The target is Mini-ribonuclease 3 from Eubacteriales, an RNA-cleaving enzyme, and the sequence used may be only one domain of it. The binding site is mostly helical, with nonpolar patches, charged side chains and a few loop residues. Structures and outcomes here are computed, so every effect on binding is a prediction and none is a measurement.

Target sequence: MSNEILSAQEIQKMSALALAHIGDAVFELLVRTELCRNGLSVNGNLHKQTVAKVCAPAQAAFLERIFPHLNEQEEAVYRRGRNAHVHAIPQNATRAQYGKATGLEALFGMLYLSGQKERIAQLYAMGREEETNAV

The starting design, a 64-residue minibinder with three helices: MSPKKRRLRRALIRARAWGLERAEDEGLSDKQKAFIVEKFEENLRIVDNMGDDDDDDDAARARR

Co-folded model of the target and the binder:
Amino acid sequence: MSNEILSAQEIQKMSALALAHIGDAVFELLVRTELCRNGLSVNGNLHKQTVAKVCAPAQAAFLERIFPHLNEQEEAVYRRGRNAHVHAIPQNATRAQYGKATGLEALFGMLYLSGQKERIAQLYAMGREEETNAV
Amino acid sequence: MSPKKRRLRRALIRARAWGLERAEDEGLSDKQKAFIVEKFEENLRIVDNMGDDDDDDDAARARR
Repeated sequence: MSNEILSAQEIQKMSALALAHIGDAVFELLVRTELCRNGLSVNGNLHKQTVAKVCAPAQAAFLERIFPHLNEQEEAVYRRGRNAHVHAIPQNATRAQYGKATGLEALFGMLYLSGQKERIAQLYAMGREEETNAV
Repeated sequence: MSPKKRRLRRALIRARAWGLERAEDEGLSDKQKAFIVEKFEENLRIVDNMGDDDDDDDAARARR
């Protein structure tokens, strides 16, 4: 059966950028599902709304909102992604924002690969709840 | 294909399946399901293009 759940040791052997690649897919999945659930087609382009929530500045802000709730393992993986070396940064983001976004993606990649889907839902709800309450 | 790339590819395929299951459980339409999983083809292409012998993993980054 292909219900592979990676151990902490197996995840440690993966590069932070490989984890971030998985997390990019996972985070976008969550965002797109939320937009569909909310029925937002009335107010515009779902692709534009998706970009607004998954761009590096938005992910950096999302990470900042959940950071106090991370445990030691989660924070360690986040820092690996944040500190990863990259050769290109989008023009619409600072280096710091891109680092935080990459760290968020590495965190969600680790959580998915270790089978922590309930934790993913918890952290996503925390980041979304505070964003929804922002003025 | 390297064992690293195979692992990443399998993980993406499973995540896509998970996304479709969640969308089905929420009663979303076929059009909405297609939208939700649309990016997975790009993510798979990026994994397929990762260098097996490259010590730098920066090429695997999603561009935004």

Each step changes the best design so far, called the reference, and is compared with it.

## Step 1: position 12

Leu12Asn, in the binder's first helix, raises predicted affinity. The leucine lies against target Ile22, whereas asparagine forms a hydrogen bond with target His21. Binder Asn43 also gains a hydrogen bond to the backbone of that histidine. A small amide probably suits this spot because it can pair with the polar ring. The variant becomes the reference.

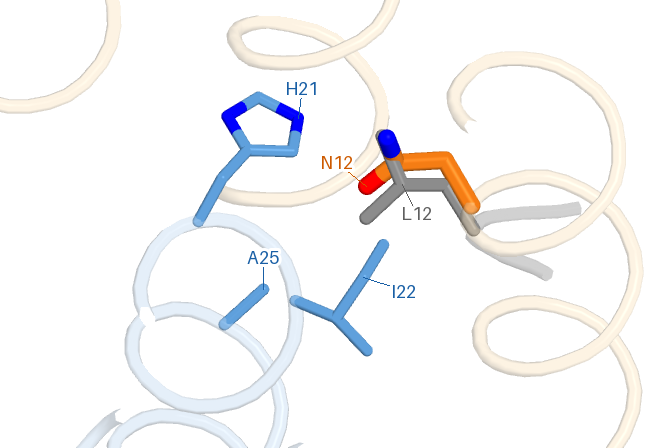
Leu12Asn near target His21, Ile22 and Ala25, with the old side chain in gray, the new one in orange and target residues in blue. In every panel, a dashed line is a polar contact in that particular model; a bond that most other predictions lack is treated as absent in the text.

## Step 2: positions 8, 14 and 19

With Leu8Tyr, Arg14Leu and Gly19Glu, all in the first helix, predicted affinity is far lower. In the reference, binder Leu8 rests on target Ile22, Arg14 forms a salt bridge with target Glu4, and Gly19 grazes target Leu29. Lost charge pairing or added bulk could be responsible, but the variant cannot be placed reliably on the target, so its contacts are unknown.

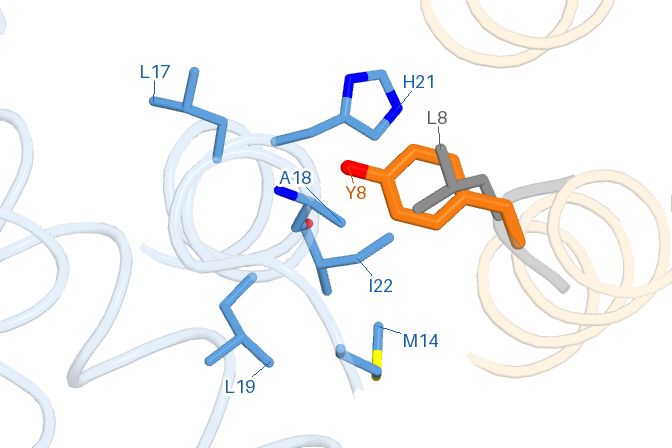
Leu8Tyr, with the variant laid onto the earlier design's pose, near target Ala18, His21 and Ile22.

## Step 3: positions 7, 39 and 58

Arg7His, Lys39Phe and Asp58Lys leave predicted affinity about the same. Binder position 7 loses target Met14, and position 58 loses target Val86 and His87. In the second helix, Phe39 gives up the lysine's salt bridge with target Asp24 but extends its packing from target Ala25 and Glu28 to Leu29 and Arg32. Gains and losses may cancel, and the reference stands.

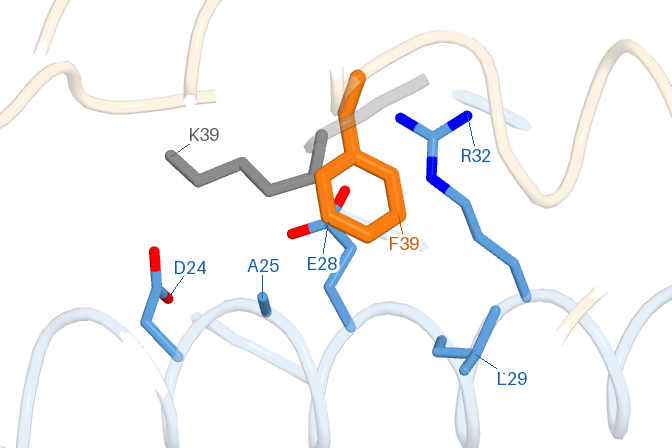
Lys39Phe beside target Asp24, Ala25, Glu28, Leu29 and Arg32.

## Step 4: positions 31, 40 and 61

Predicted affinity is lower with Lys31Glu, Phe40Tyr and Arg61Asn. Binder Glu31 reaches target Val42, and Tyr40 keeps the ring's contacts while adding a hydrogen bond to the backbone of target Ala25. In the third helix, the short, neutral Asn61 loses the arginine's salt bridge with target Glu105 and hydrogen bond with Thr102. That loss is a plausible cause, though it is not tested alone.

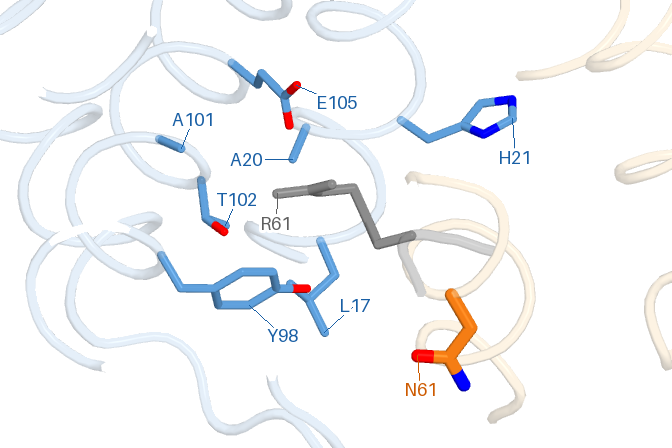
Arg61Asn near target Ala20, Thr102 and Glu105.

## Step 5: positions 10, 18 and 58

Combining Arg10Asn, Trp18Tyr and Asp58His makes predicted affinity much lower. Binder position 10 loses its salt bridge with target Glu4, and position 58 loses its hold on target Val86 and His87. Tyr18 still meets target Leu29, Tyr112 and Lys117, but no longer Ile120. The smaller ring may fill this largely nonpolar patch less well than tryptophan.

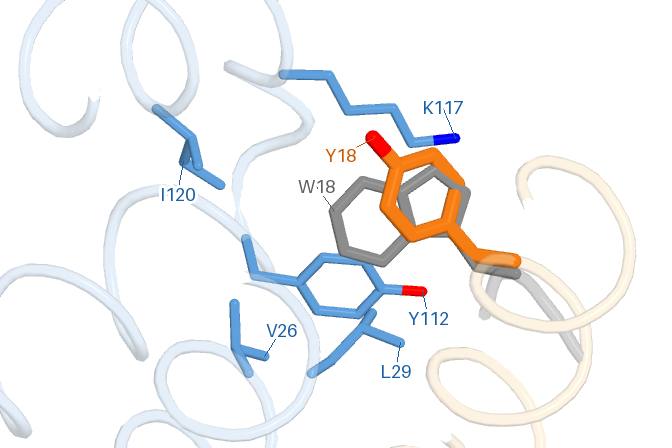
Trp18Tyr among target Leu29, Tyr112, Lys117 and Ile120.

## Step 6: positions 10, 22 and 58

Arg10His, Arg22Met and Asp58His have little net effect on predicted affinity. The salt bridge to target Glu4 again disappears, binder His58 touches target His87, and Met22 settles against target Leu29, which the arginine only brushed. Similar changes at positions 10 and 58 are thus tolerated here, casting suspicion on Trp18Tyr in step 5, although Met22 could be compensating. The reference is retained.

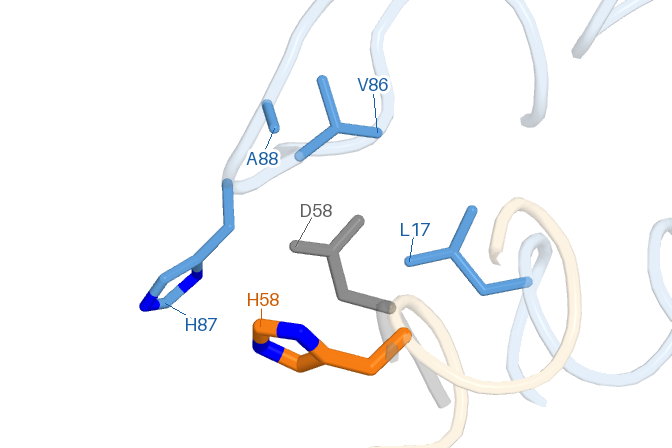
Asp58His near target Leu17, Val86 and His87.

## Step 7: position 35

After Phe35Tyr, predicted affinity is essentially unchanged. Both rings lie against target Arg32 and Leu46. Tyrosine exchanges target Cys36 and His47 for Val42 and a hydrogen bond to Thr50, while binder Ile36 loses target Thr33 and Cys36. The new bond may merely offset lost packing, and the change is not kept.

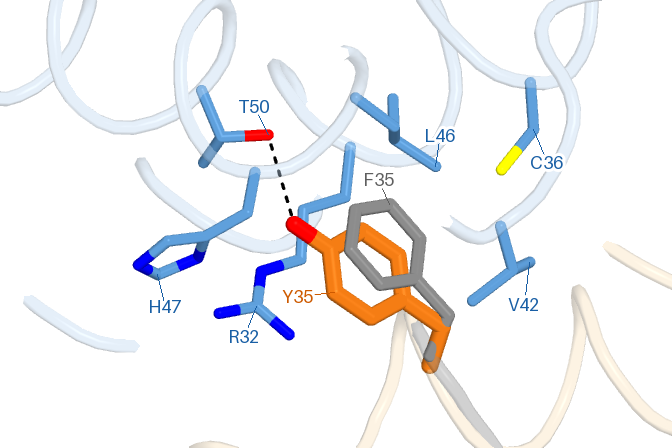
Phe35Tyr among target Arg32, Cys36, Val42, Leu46, His47 and Thr50.

## Step 8: position 8

Leu8Tyr on its own lowers predicted affinity. The side chain moves from target Ile22 to Ala18, and binder Asn43 loses its hydrogen bond to the backbone of target His21. A large ring seems to fit here less well than leucine, which may explain part of the drop in step 2.

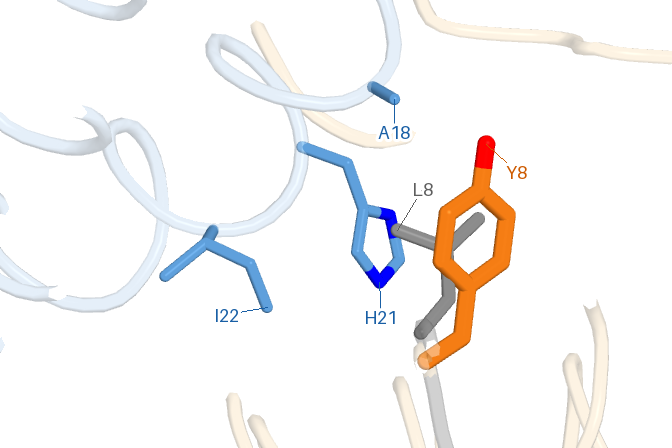
Leu8Tyr beside target Ala18, His21 and Ile22.

## Step 9: position 55

Asp55Glu, in a binder loop, leaves predicted affinity much as it was. Aspartate has no lasting contact with the target, and the longer glutamate only skims target His87. The position appears peripheral, and the reference stays.

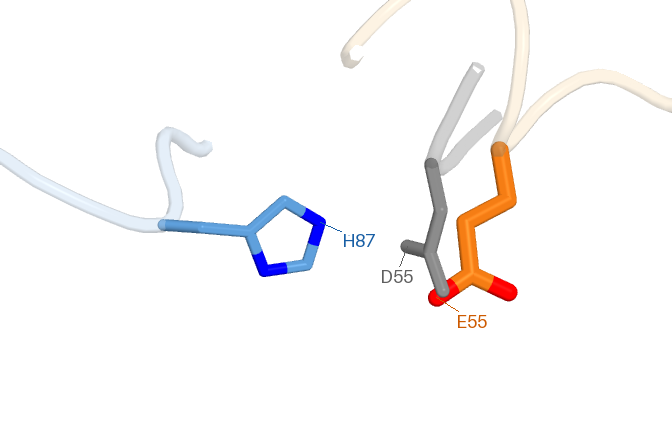
Asp55Glu near target His87.

## Step 10: positions 8, 14 and 60

Predicted affinity falls sharply with Leu8Phe, Arg14Gln and Ala60Leu. Binder Phe8 leaves target Ile22 for Met14 and Ala18, much as tyrosine shifted. Gln14 retains a backbone-mediated hydrogen bond with target Tyr112 but loses the salt bridge to Glu4. Leu60 packs against target His21, whose backbone bond to binder Asn43 disappears. The ring and the lost charge are both suspects, but their shares cannot be separated.

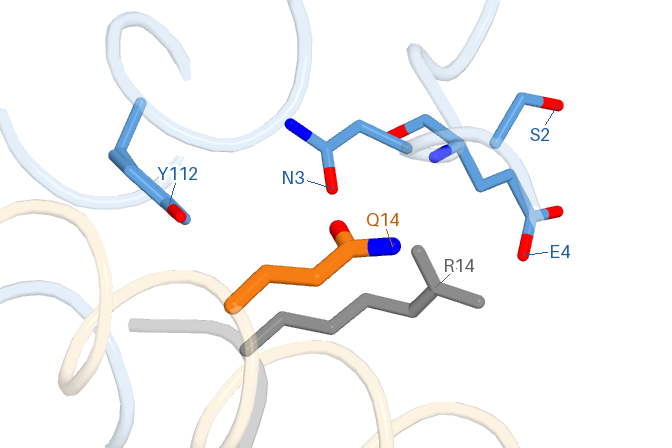
Arg14Gln near target Asn3, Glu4 and Tyr112.

## Step 11: positions 12, 28 and 35

Asn12His, Leu28Gln and Phe35Arg give a far lower predicted affinity. They replace the binder's amide partner for target His21 and two nonpolar side chains that cover target Cys36. Arg35 would also bring positive charge close to target Arg32. No trustworthy arrangement of the complex emerges, so these explanations remain conjecture.

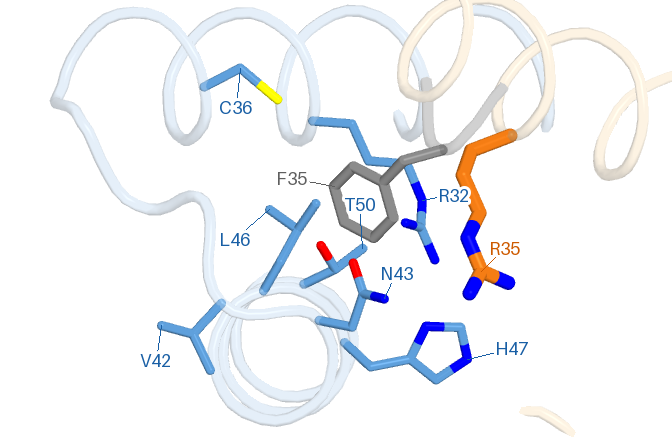
Phe35Arg near target Arg32, Cys36, Leu46 and His47.

## Step 12: positions 14, 28 and 38

With Arg14Lys, Leu28Ile and Glu38Asp, predicted affinity is lower. Binder Ile28 adds target Thr33 and Arg37 to its contact with Cys36. However, Lys14 loses the salt bridge to target Glu4, and the shorter Asp38 loses both a salt bridge to target Arg32 and a hydrogen bond to His47. Keeping the charge may not suffice when reach and shape differ.

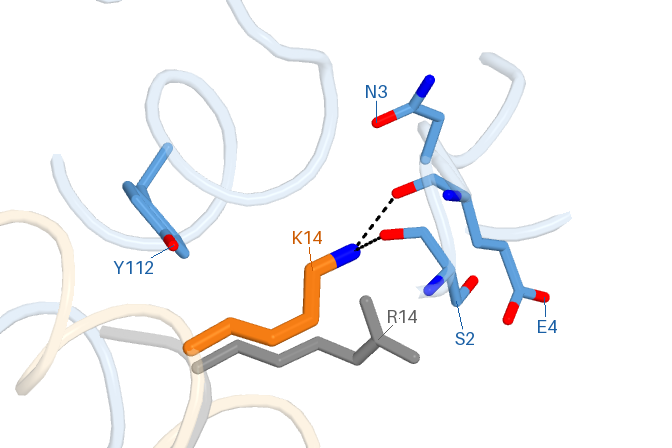
Arg14Lys near target Asn3, Glu4 and Tyr112.

## Step 13: positions 15, 39 and 42

Ala15Gly, Lys39Pro and Glu42Arg raise predicted affinity. Binder Glu42 has no stable target contact, whereas Arg42 forms salt bridges with target Asp24 and Glu28, despite lying near the like-charged Arg32. Pro39 gives up the lysine's bridge to Asp24 and sits against target Ala25, Glu28 and Arg32. Gly15 keeps its backbone hydrogen bond with target Tyr112, and binder Trp18 and Phe40 now reach target Val26.

Placing a positive charge opposite the acidic pair is an appealing explanation, but the smaller side chains may also let the helices settle closer. No change is isolated, and all three enter the new reference.

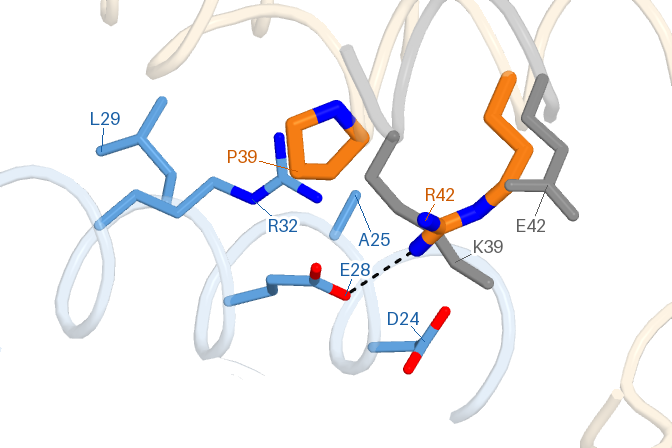
Lys39Pro and Glu42Arg facing target Asp24, Ala25, Glu28 and Arg32.

## Step 14: positions 26, 31 and 35

Predicted affinity holds roughly steady with Glu26Tyr, Lys31Glu and Phe35Tyr. Binder Tyr26 trades a salt bridge with target Arg37 for packing against it and Thr33, and Glu31 touches target Val42. As in step 7, Tyr35 bonds to target Thr50 while binder Ile36 loses contacts. These exchanges appear to balance, and none is adopted.

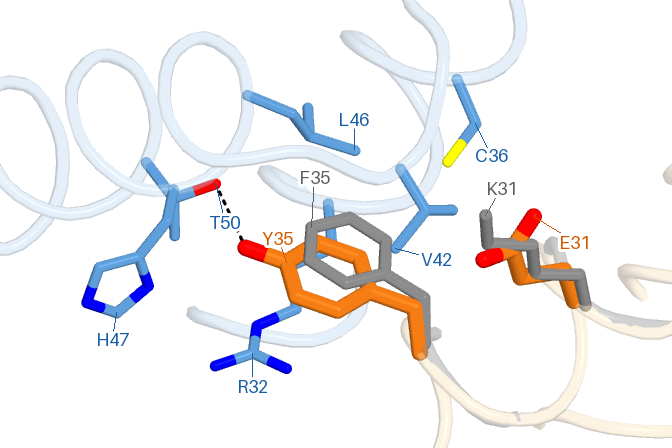
Phe35Tyr and Lys31Glu near target Arg32, Val42, Leu46 and Thr50.

## Step 15: position 23

Ala23Ile makes no clear difference to predicted affinity. Alanine has no steady contact, and isoleucine only brushes target Thr33 and Arg37, while binder Trp18 and Leu28 lose some packing. Extra bulk at this edge seems to offer little, so alanine stays.

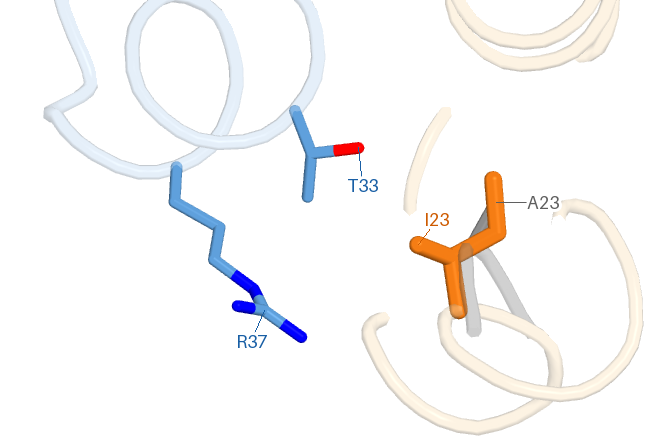
Ala23Ile near target Thr33 and Arg37.

## Step 16: position 40

Phe40Ile lowers predicted affinity. The binder's phenylalanine spans target Ala25, Val26 and Leu29, but isoleucine reaches only Ala25. Binder Trp18 also exchanges target Leu29 for Ile120, and Arg10 loses its bridge to target Glu4. Both side chains at position 40 are nonpolar, so the ring's greater reach probably matters.

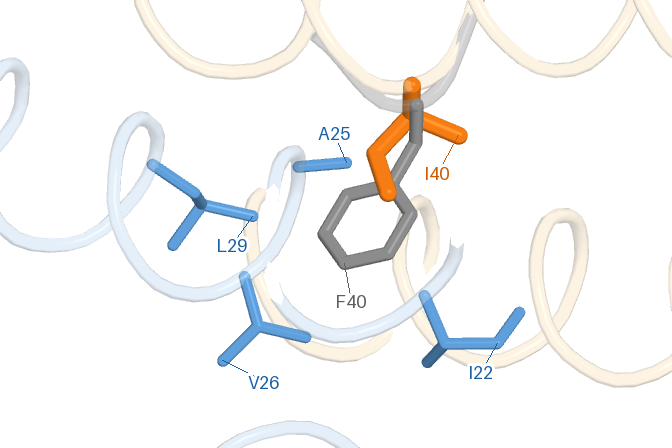
Phe40Ile facing target Ala25, Val26 and Leu29.

## Step 17: position 7

With Arg7Met, predicted affinity is about the same. Either binder side chain lies against target Met14, suggesting that this contact needs no charge. The change is not carried forward.

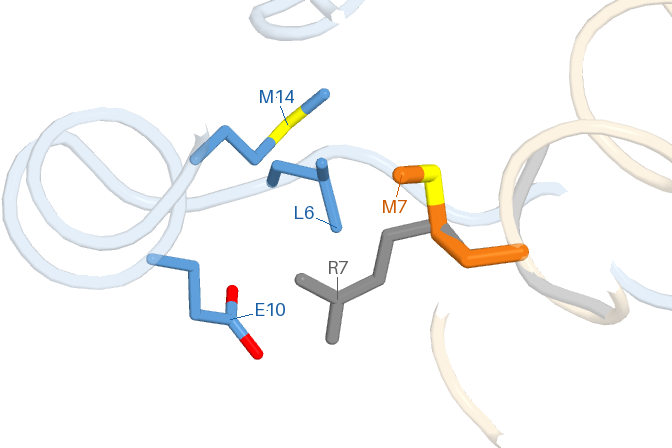
Arg7Met near target Leu6, Glu10 and Met14.

## The resulting design

The best design is the reference from step 13, carrying Leu12Asn, Ala15Gly, Lys39Pro and Glu42Arg. Its predicted affinity is far higher than that of the starting design, and its interface is modelled with confidence.

Final sequence: MSPKKRRLRRANIRGRAWGLERAEDEGLSDKQKAFIVEPFERNLRIVDNMGDDDDDDDAARARR

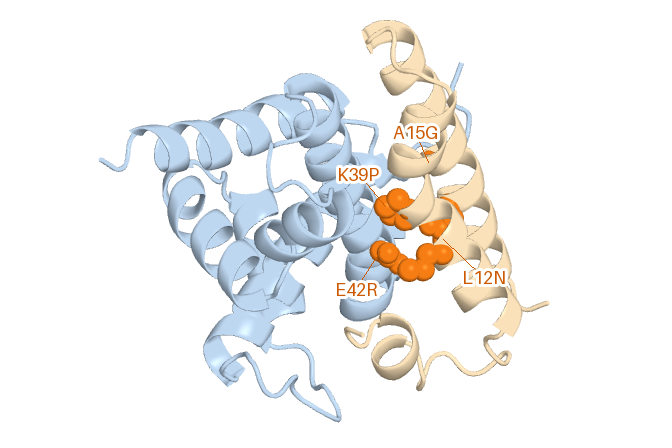
The final complex, with the target in pale blue, the binder in pale orange and side chains that differ from the start as orange spheres.

## What the target wants

The predictions favor a nonpolar core on target Ile22, Ala25, Val26 and Leu29, with leucine at binder position 8, an aromatic ring at 40 and, less certainly, tryptophan at 18. Binder position 35 accepts phenylalanine or tyrosine against target Arg32 and Leu46. Target His21 is well served by the amides of binder Asn12 and Asn43.

Around this core, the models favor long, complementary charges: binder Arg14 for target Glu4, Glu38 for target Arg32, Arg61 for target Glu105, and Arg42, alongside Gly15 and Pro39, for target Asp24 and Glu28. Each of these preferences rests on grouped changes. Binder positions 7, 23 and 55 appear tolerant.

The predictions argue against a bulky ring at binder position 8 and isoleucine in place of the ring at 40. More tentatively, they discourage shortening or neutralizing those charged side chains, or making the binder polar where it covers target Cys36.